Interviewer: The starting design is a 67-residue minibinder: FTPAERQAVFDDLQDRLVEAYEAGGDAEDLKALADAVGREKGVTVLHDSWENEYGDLWFPIPIQFPH

Its target is a bacterial thioesterase superfamily protein: MPYEFKHTRRVEFAETDMAGIMHFSNFFRMMEAAEHAFFRSLGFTIHEVEEDATIGWPRVSASCDYRAPLRFEEEVEIHLIVAEVRSRSIRYQFIFRKVGDGTEVARGNVAAVCTTVDKTTGKLVPVLIPDRIRAKISAAPPELLRTPAAA

The two are predicted to dock like this:
Amino acid sequence: MPYEFKHTRRVEFAETDMAGIMHFSNFFRMMEAAEHAFFRSLGFTIHEVEEDATIGWPRVSASCDYRAPLRFEEEVEIHLIVAEVRSRSIRYQFIFRKVGDGTEVARGNVAAVCTTVDKTTGKLVPVLIPDRIRAKISAAPPELLRTPAAA
Amino acid sequence: FTPAERQAVFDDLQDRLVEAYEAGGDAEDLKALADAVGREKGVTVLHDSWENEYGDLWFPIPIQFPH
Repeated sequence: MPYEFKHTRRVEFAETDMAGIMHFSNFFRMMEAAEHAFFRSLGFTIHEVEEDATIGWPRVSASCDYRAPLRFEEEVEIHLIVAEVRSRSIRYQFIFRKVGDGTEVARGNVAAVCTTVDKTTGKLVPVLIPDRIRAKISAAPPELLRTPAAA
Repeated sequence: FTPAERQAVFDDLQDRLVEAYEAGGDAEDLKALADAVGREKGVTVLHDSWENEYGDLWFPIPIQFPH
């Protein structure tokens, strides 16, 4: 039962400002990409069809706390950590580290709620996480969630 | 705010948003709740949302901490 996933990529020119520093908004896109890659590593897509319903994972909260600049051409490791698994939701933490020297550049948080589409109203409705998905994900030991922050 | 204090604000807001959404709150309810929590904590909550290519809603709630 995995509780973490590491995804590595290079900073592309289009993602940076005039000073060559990663725009803050791209951290959210990196977190999304890492979450999708995590699900693929478990044999799922982020959208699954479960009998009569499509399962979705709307992200009802996301935040990112920036600690150091991430520059063009640098490689970054996005370390996804499953912070908590509840009956209908999963909470993730993300640690962004430069590959070269291990500098922590940011920490992110995402909460996703398992939903289906109500056939009558067309609205998203929270549902229990399907057993086949829940059986493959575990929460990280609490000590991993308390990694010391860089000043 | 120290990094630990900032994380506690993120954690509390996240808990409240998840609970509100599970109780049937819509995007406007979540935005109003985030604003109320921001006022309570003395921080500014910025709102942004979009749908990805799969139709999932995104509610990124960036927070500005005072100096």

How does the binder sit?

Designer: Its second strand pairs with the backbone of target R59 and A62, while its first helix lies across the target's sheet. Binder Y21 rests against target P58, V60 and V113, and binder D15 forms salt bridges with target R86 and R91. All structures and outcomes here are computed predictions, not measurements.

Interviewer: Binder Q7 hydrogen-bonds to target N109, and binder P60 touches target F28. Claim: the Q7I, P60V mutant is a better binder. Agree or disagree?

Designer: Agree, it is predicted to bind far better and becomes the parent, the design that further swaps build on. I7 meets target R146 and P148, while binder V60 touches target A62 as well as F28. Valine suits a strand better than proline, which may help, but neither swap is isolated.

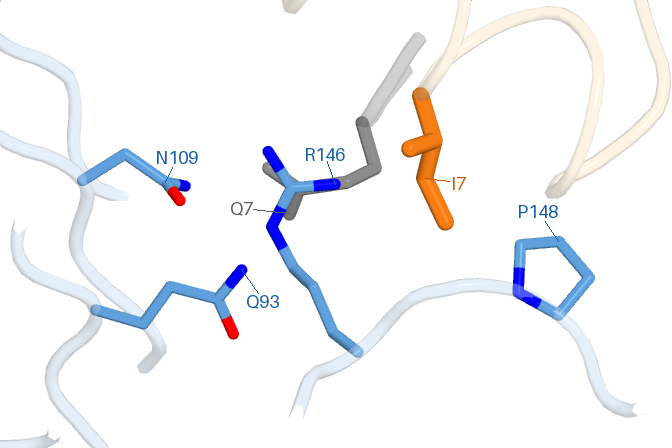
Q7I, with the old side chain gray, the new one orange, and target Q93, N109, R146 and P148 blue. Only one of the repeated predictions is pictured each time, with dashes for its possible hydrogen bonds; the discussion ignores those that don't recur across predictions.

Interviewer: Binder Q14 lies against target S61, R91 and A111, binder Y54 touches target H47, and binder W58 contacts target F28, E32 and R59. Do Q14Y, Y54L and W58Y together hold the target more firmly?

Designer: No, far less firmly, by prediction. The mutant has no reliable placement, so its contacts cannot tell us which swap hurts.

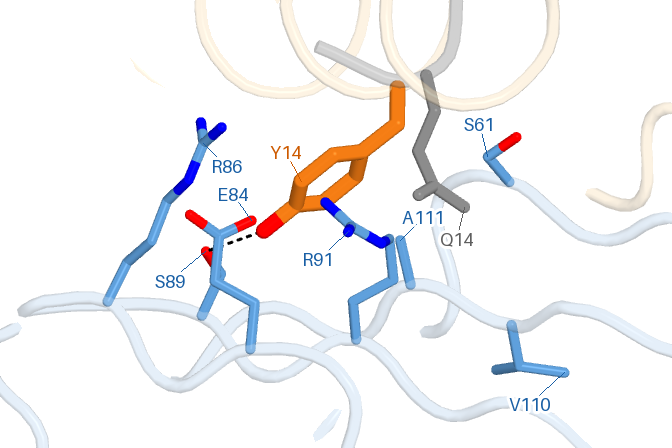
Q14Y among target S61, R86, R91 and A111.

Interviewer: Binder I61, in the second strand, pairs with the backbone of target A62. Rate I61V for binding.

Designer: Beneficial, the prediction says, and this becomes the parent. V61 keeps the backbone bond and adds contact with target S61. The smaller side chain may fit more easily in this setting.

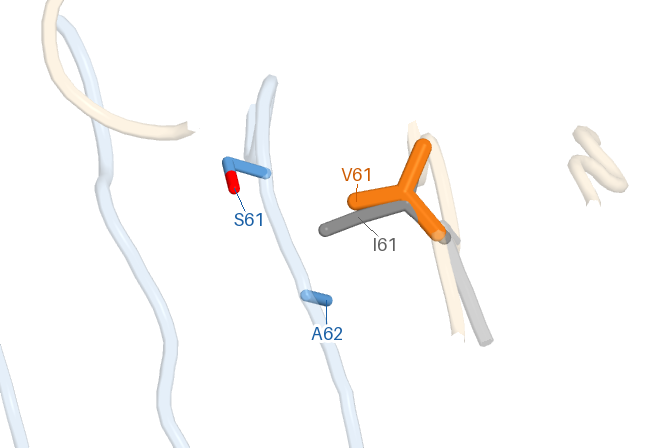
I61V beside target S61 and A62.

Interviewer: In the first helix, Q14 touches target S61, R91 and A111, and V18 touches target V60 and R91. Does the Q14E, V18W mutant bind less well than the parent?

Designer: Yes, it is predicted to bind far less well. E14 forms a salt bridge with target R91, and W18 spreads over target E84, R86 and S89, but binder D15 loses its bridge to target R86. The bulky ring may disturb how the helix sits.

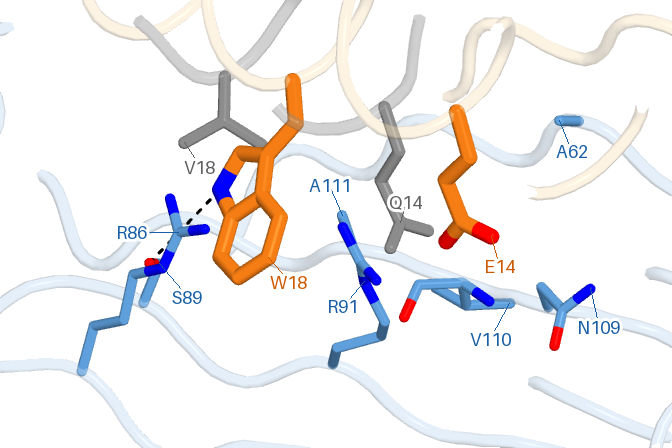
V18W and Q14E with target R86, S89, R91 and N109.

Interviewer: Now pair Q14E, at that same site, with V61I, whose valine touches target S61 and bonds to A62. Good idea or bad?

Designer: Neither, really. Predicted binding holds about steady, and the parent stays. E14 bridges to target R91, while I61 loses the S61 contact, so a gain and a loss may cancel. That makes V18W the likelier culprit in the previous mutant.

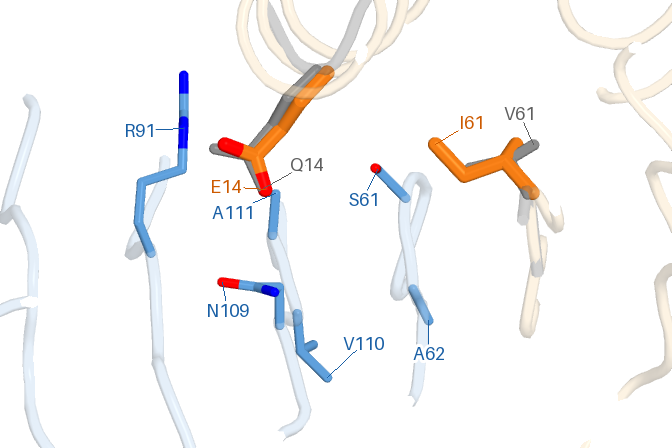
Q14E and V61I with target S61, A62, R91 and A111.

Interviewer: Binder Q14 still lies by target S61, and binder W58 hydrogen-bonds to target E32 while touching F28, R59, A62 and V110. Claim: Q14T with W58E beats the parent. Agree?

Designer: Disagree; modelled binding is far worse. T14 hydrogen-bonds to target S61. E58 bridges to target R59 but puts its negative charge near target E32. Repulsion and the loss of the ring's broad packing are plausible causes, though Q14T may contribute.

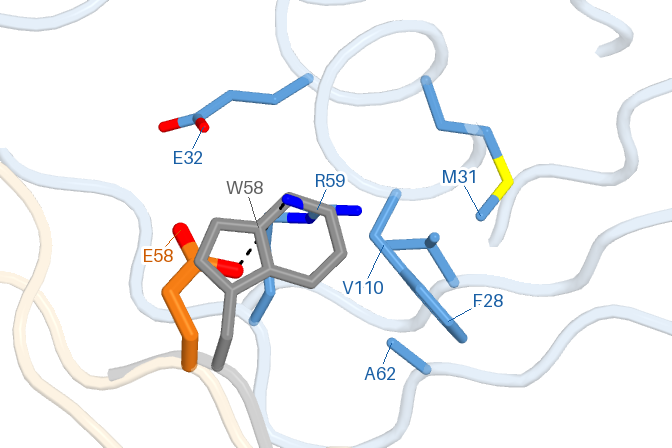
W58E among target F28, E32, R59, A62 and V110.

Interviewer: Binder L17 and L30, one in each helix, touch target S61 and V60 respectively. Binder L57 touches target P58 and pairs with R59. I'm curious whether L17K, L30G and L57Y tighten the grip.

Designer: No, the expected grip is far weaker, and no dependable bound arrangement emerges. Glycine could destabilize the second helix, and lysine could bring charge into a greasy patch, but the three effects are inseparable.

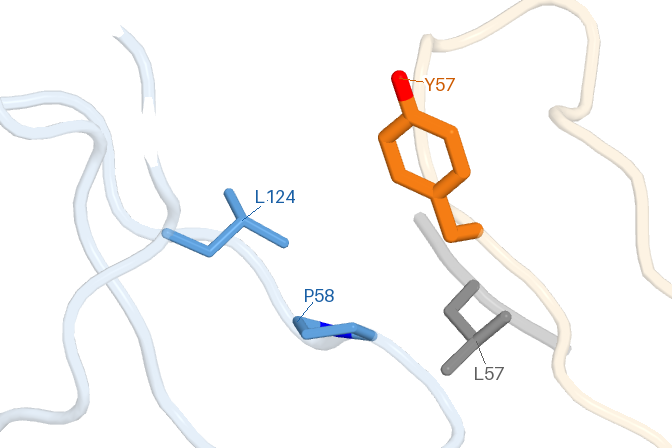
L57Y near target P58 and L124.

Interviewer: Early in the first helix, P3 makes no lasting target contact and R6 only grazes target A151. How do you rate P3V with R6F?

Designer: Harmful, most likely, since computed binding falls. Neither new residue settles against the target, and the contacts don't explain the decline.

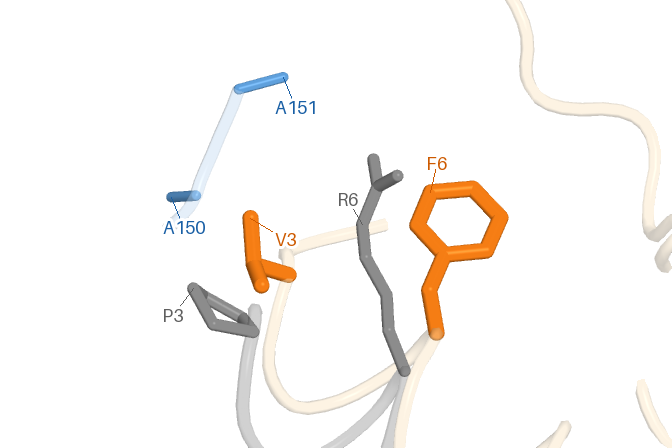
P3V and R6F with target A150 and A151.

Interviewer: R6N changes that same grazing arginine, and F10A replaces a binder ring resting on target N109 and P148. Does this mutant bind less well?

Designer: Yes, far less well in the prediction. Neither N6 nor A10 keeps hold of the target, and binder D56 loses its bond to the backbone of target W57. Removing the ring may leave the helix poorly supported, although that swap isn't isolated.

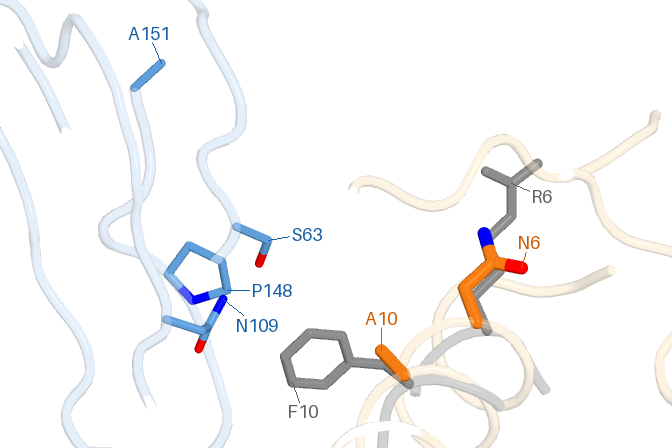
F10A and R6N with target S63, N109, P148 and A151.

Interviewer: Binder D15 bridges to target R86 and R91. In the binder's first strand, W50 touches target F28 and N52 hydrogen-bonds to target E32. D15P, W50K and N52L: good idea or bad?

Designer: Bad idea; predicted binding drops sharply, and the binder's position becomes uncertain. Proline may break the helix, and all three swaps remove chemistry that suits those partners.

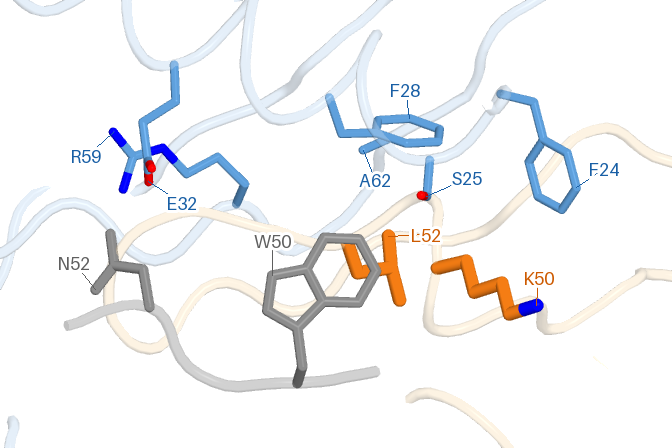
N52L and W50K, laid onto the earlier design's pose, near target F24, F28 and E32.

Interviewer: Binder F10 touches target N109 and P148, while binder A20, in the first helix, and P62, in the second strand, have no regular target partners. Claim: F10H, A20L and P62H improve on the parent. Agree?

Designer: Agree, predicted binding improves, and all three carry forward. H10 hydrogen-bonds to target S63 and touches N109, while L20 and H62 still lack steady target contacts. Those two might help the binder hold its shape, so the new bond can't simply take the credit.

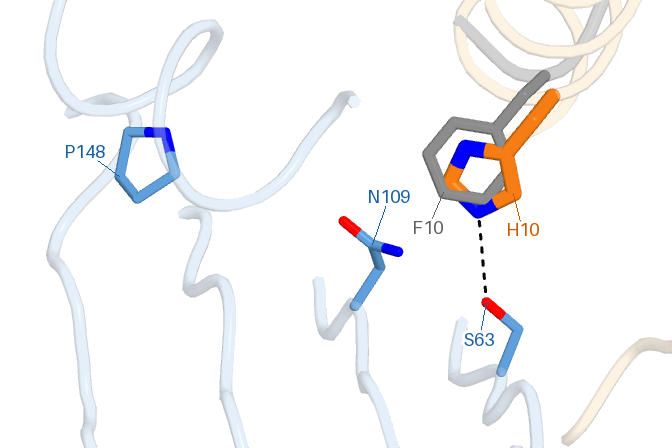
F10H beside target S63, N109 and P148.

Interviewer: In this parent, I7 has no lasting target contact, E22 touches target V113, and F59 lies on target V60 while pairing with R59 and A62. Is the target held more firmly with I7M, E22W and F59I?

Designer: No, less firmly, as modelled. M7 reaches target T147 and P148, W22 reaches target R88, P126 and V127, and I59 keeps the old partners. Binder V60 loses contact with target A62, so the strand may fit less well, but no single cause is clear.

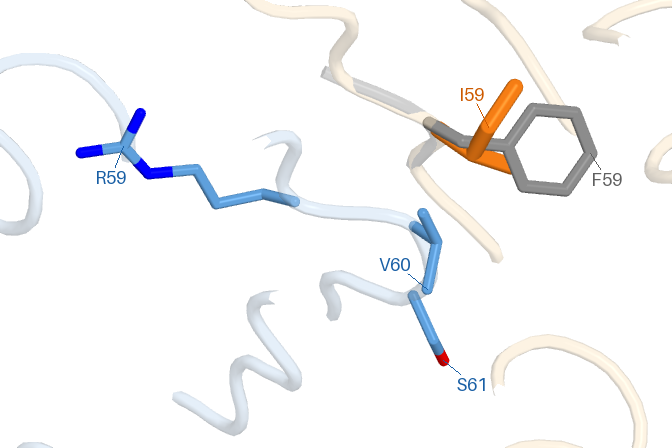
F59I against target R59, V60 and S61.

Interviewer: Binder Q14 now hydrogen-bonds to target R91, and Y54, in the loop between the binder's strands, touches target H36 and H47. Rate Q14R with Y54H.

Designer: Neutral, going by the prediction, so the parent stays. H54 keeps the contact with target H47. R14 retains its packing but brings positive charge near target R91, which loses its bridge to binder D15. The contacts don't explain why that is tolerated.

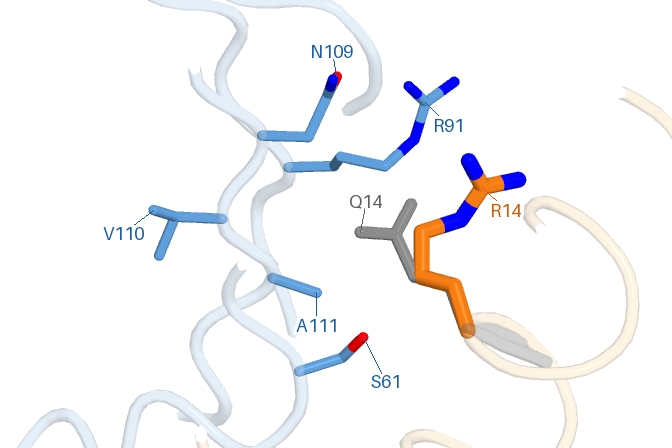
Q14R among target S61, R91, N109 and A111.

Interviewer: Binder H10 bonds to target S63 and touches N109. Does the reversal H10F, alone, bind less well?

Designer: No, about as well by prediction, and the parent keeps H10. F10 rests against both target residues, so either ring appears sufficient. The earlier gain probably comes from A20L, P62H or both.

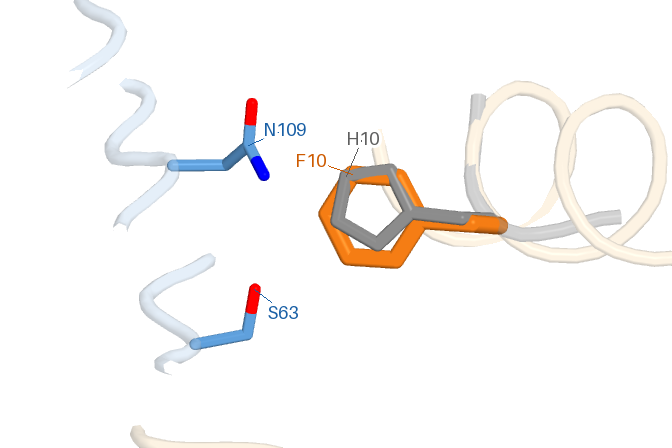
H10F beside target S63 and N109.

Interviewer: Binder Y54 touches target H36 and H47, binder D56 bonds to target H47 and W57 and bridges to R59, and binder F59 lies on target V60. Y54R, D56P and F59H: good idea or bad?

Designer: Bad idea; computed binding drops. R54 touches target I46, and P56 touches target P58. H59 keeps the strand pairing and adds a bond to the backbone of target V60. Losing the aspartate's polar network may outweigh that, though any of the swaps could contribute.

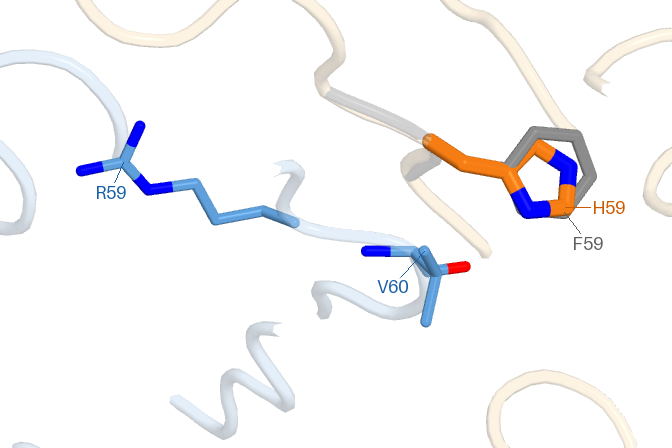
F59H against target R59 and V60.

Interviewer: Binder D15 bridges to target R86 and R91, binder Y21 nests among target P58, V60, V113 and P126, and binder F59 pairs with the target's strand. Claim: D15L, Y21P and F59R make a better binder. Agree?

Designer: Disagree; it is predicted to bind far worse, with no trustworthy pose. Losing the salt bridges and aromatic packing, or distorting the helix with proline, could each be responsible.

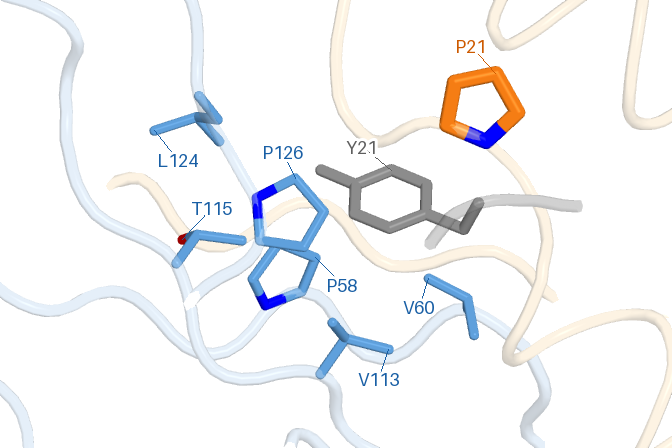
Y21P, laid onto the earlier design's pose, among target P58, V60, V113 and P126.

Interviewer: Which design comes out best?

Designer: The one carrying Q7I, F10H, A20L, P60V, I61V and P62H, predicted to bind far better than the start: FTPAERIAVHDDLQDRLVELYEAGGDAEDLKALADAVGREKGVTVLHDSWENEYGDLWFVVHIQFPH

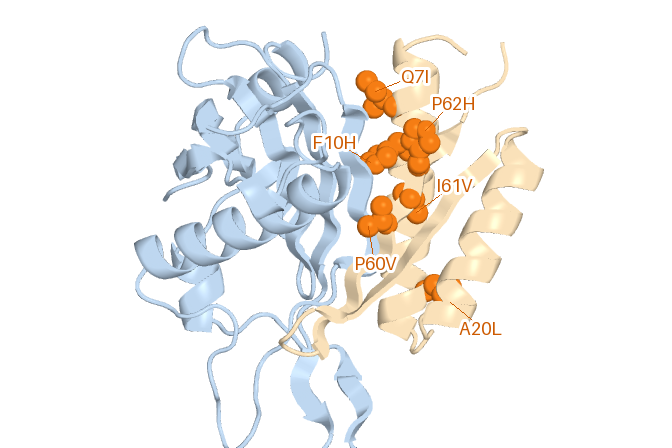
The whole final complex, with the target pale blue, the binder pale orange, and side chains that differ from the start as orange spheres.

Interviewer: What does this target want from a binder?

Designer: The predictions favor a strand whose positions 57, 59 and 61 pair with the backbone of target R59 and A62. The best version has valines at 60 and 61, a broad ring at 58 against target F28 and E32, phenylalanine at 59, and aspartate at 56 for target H47 and R59. Alongside it, binder W50 and N52 offer target F28 a ring and target E32 a hydrogen bond.

On the helices, they favor a ring at 10, an acid at 15 facing the target's arginines, and an aromatic at 21, with moderately sized hydrophobic residues at 17, 18 and 30 over target V60 and S61. Binder position 14 accepts either charge in some combinations, and positions without steady target contacts, such as 20 or 62, can matter too.

They disfavor mutants with proline at binder 15, 21 or 56, alanine at 10, tryptophan at 18, glycine at 30 or an acid at 58. Each of those comes with other swaps, so the individual warnings remain inferences.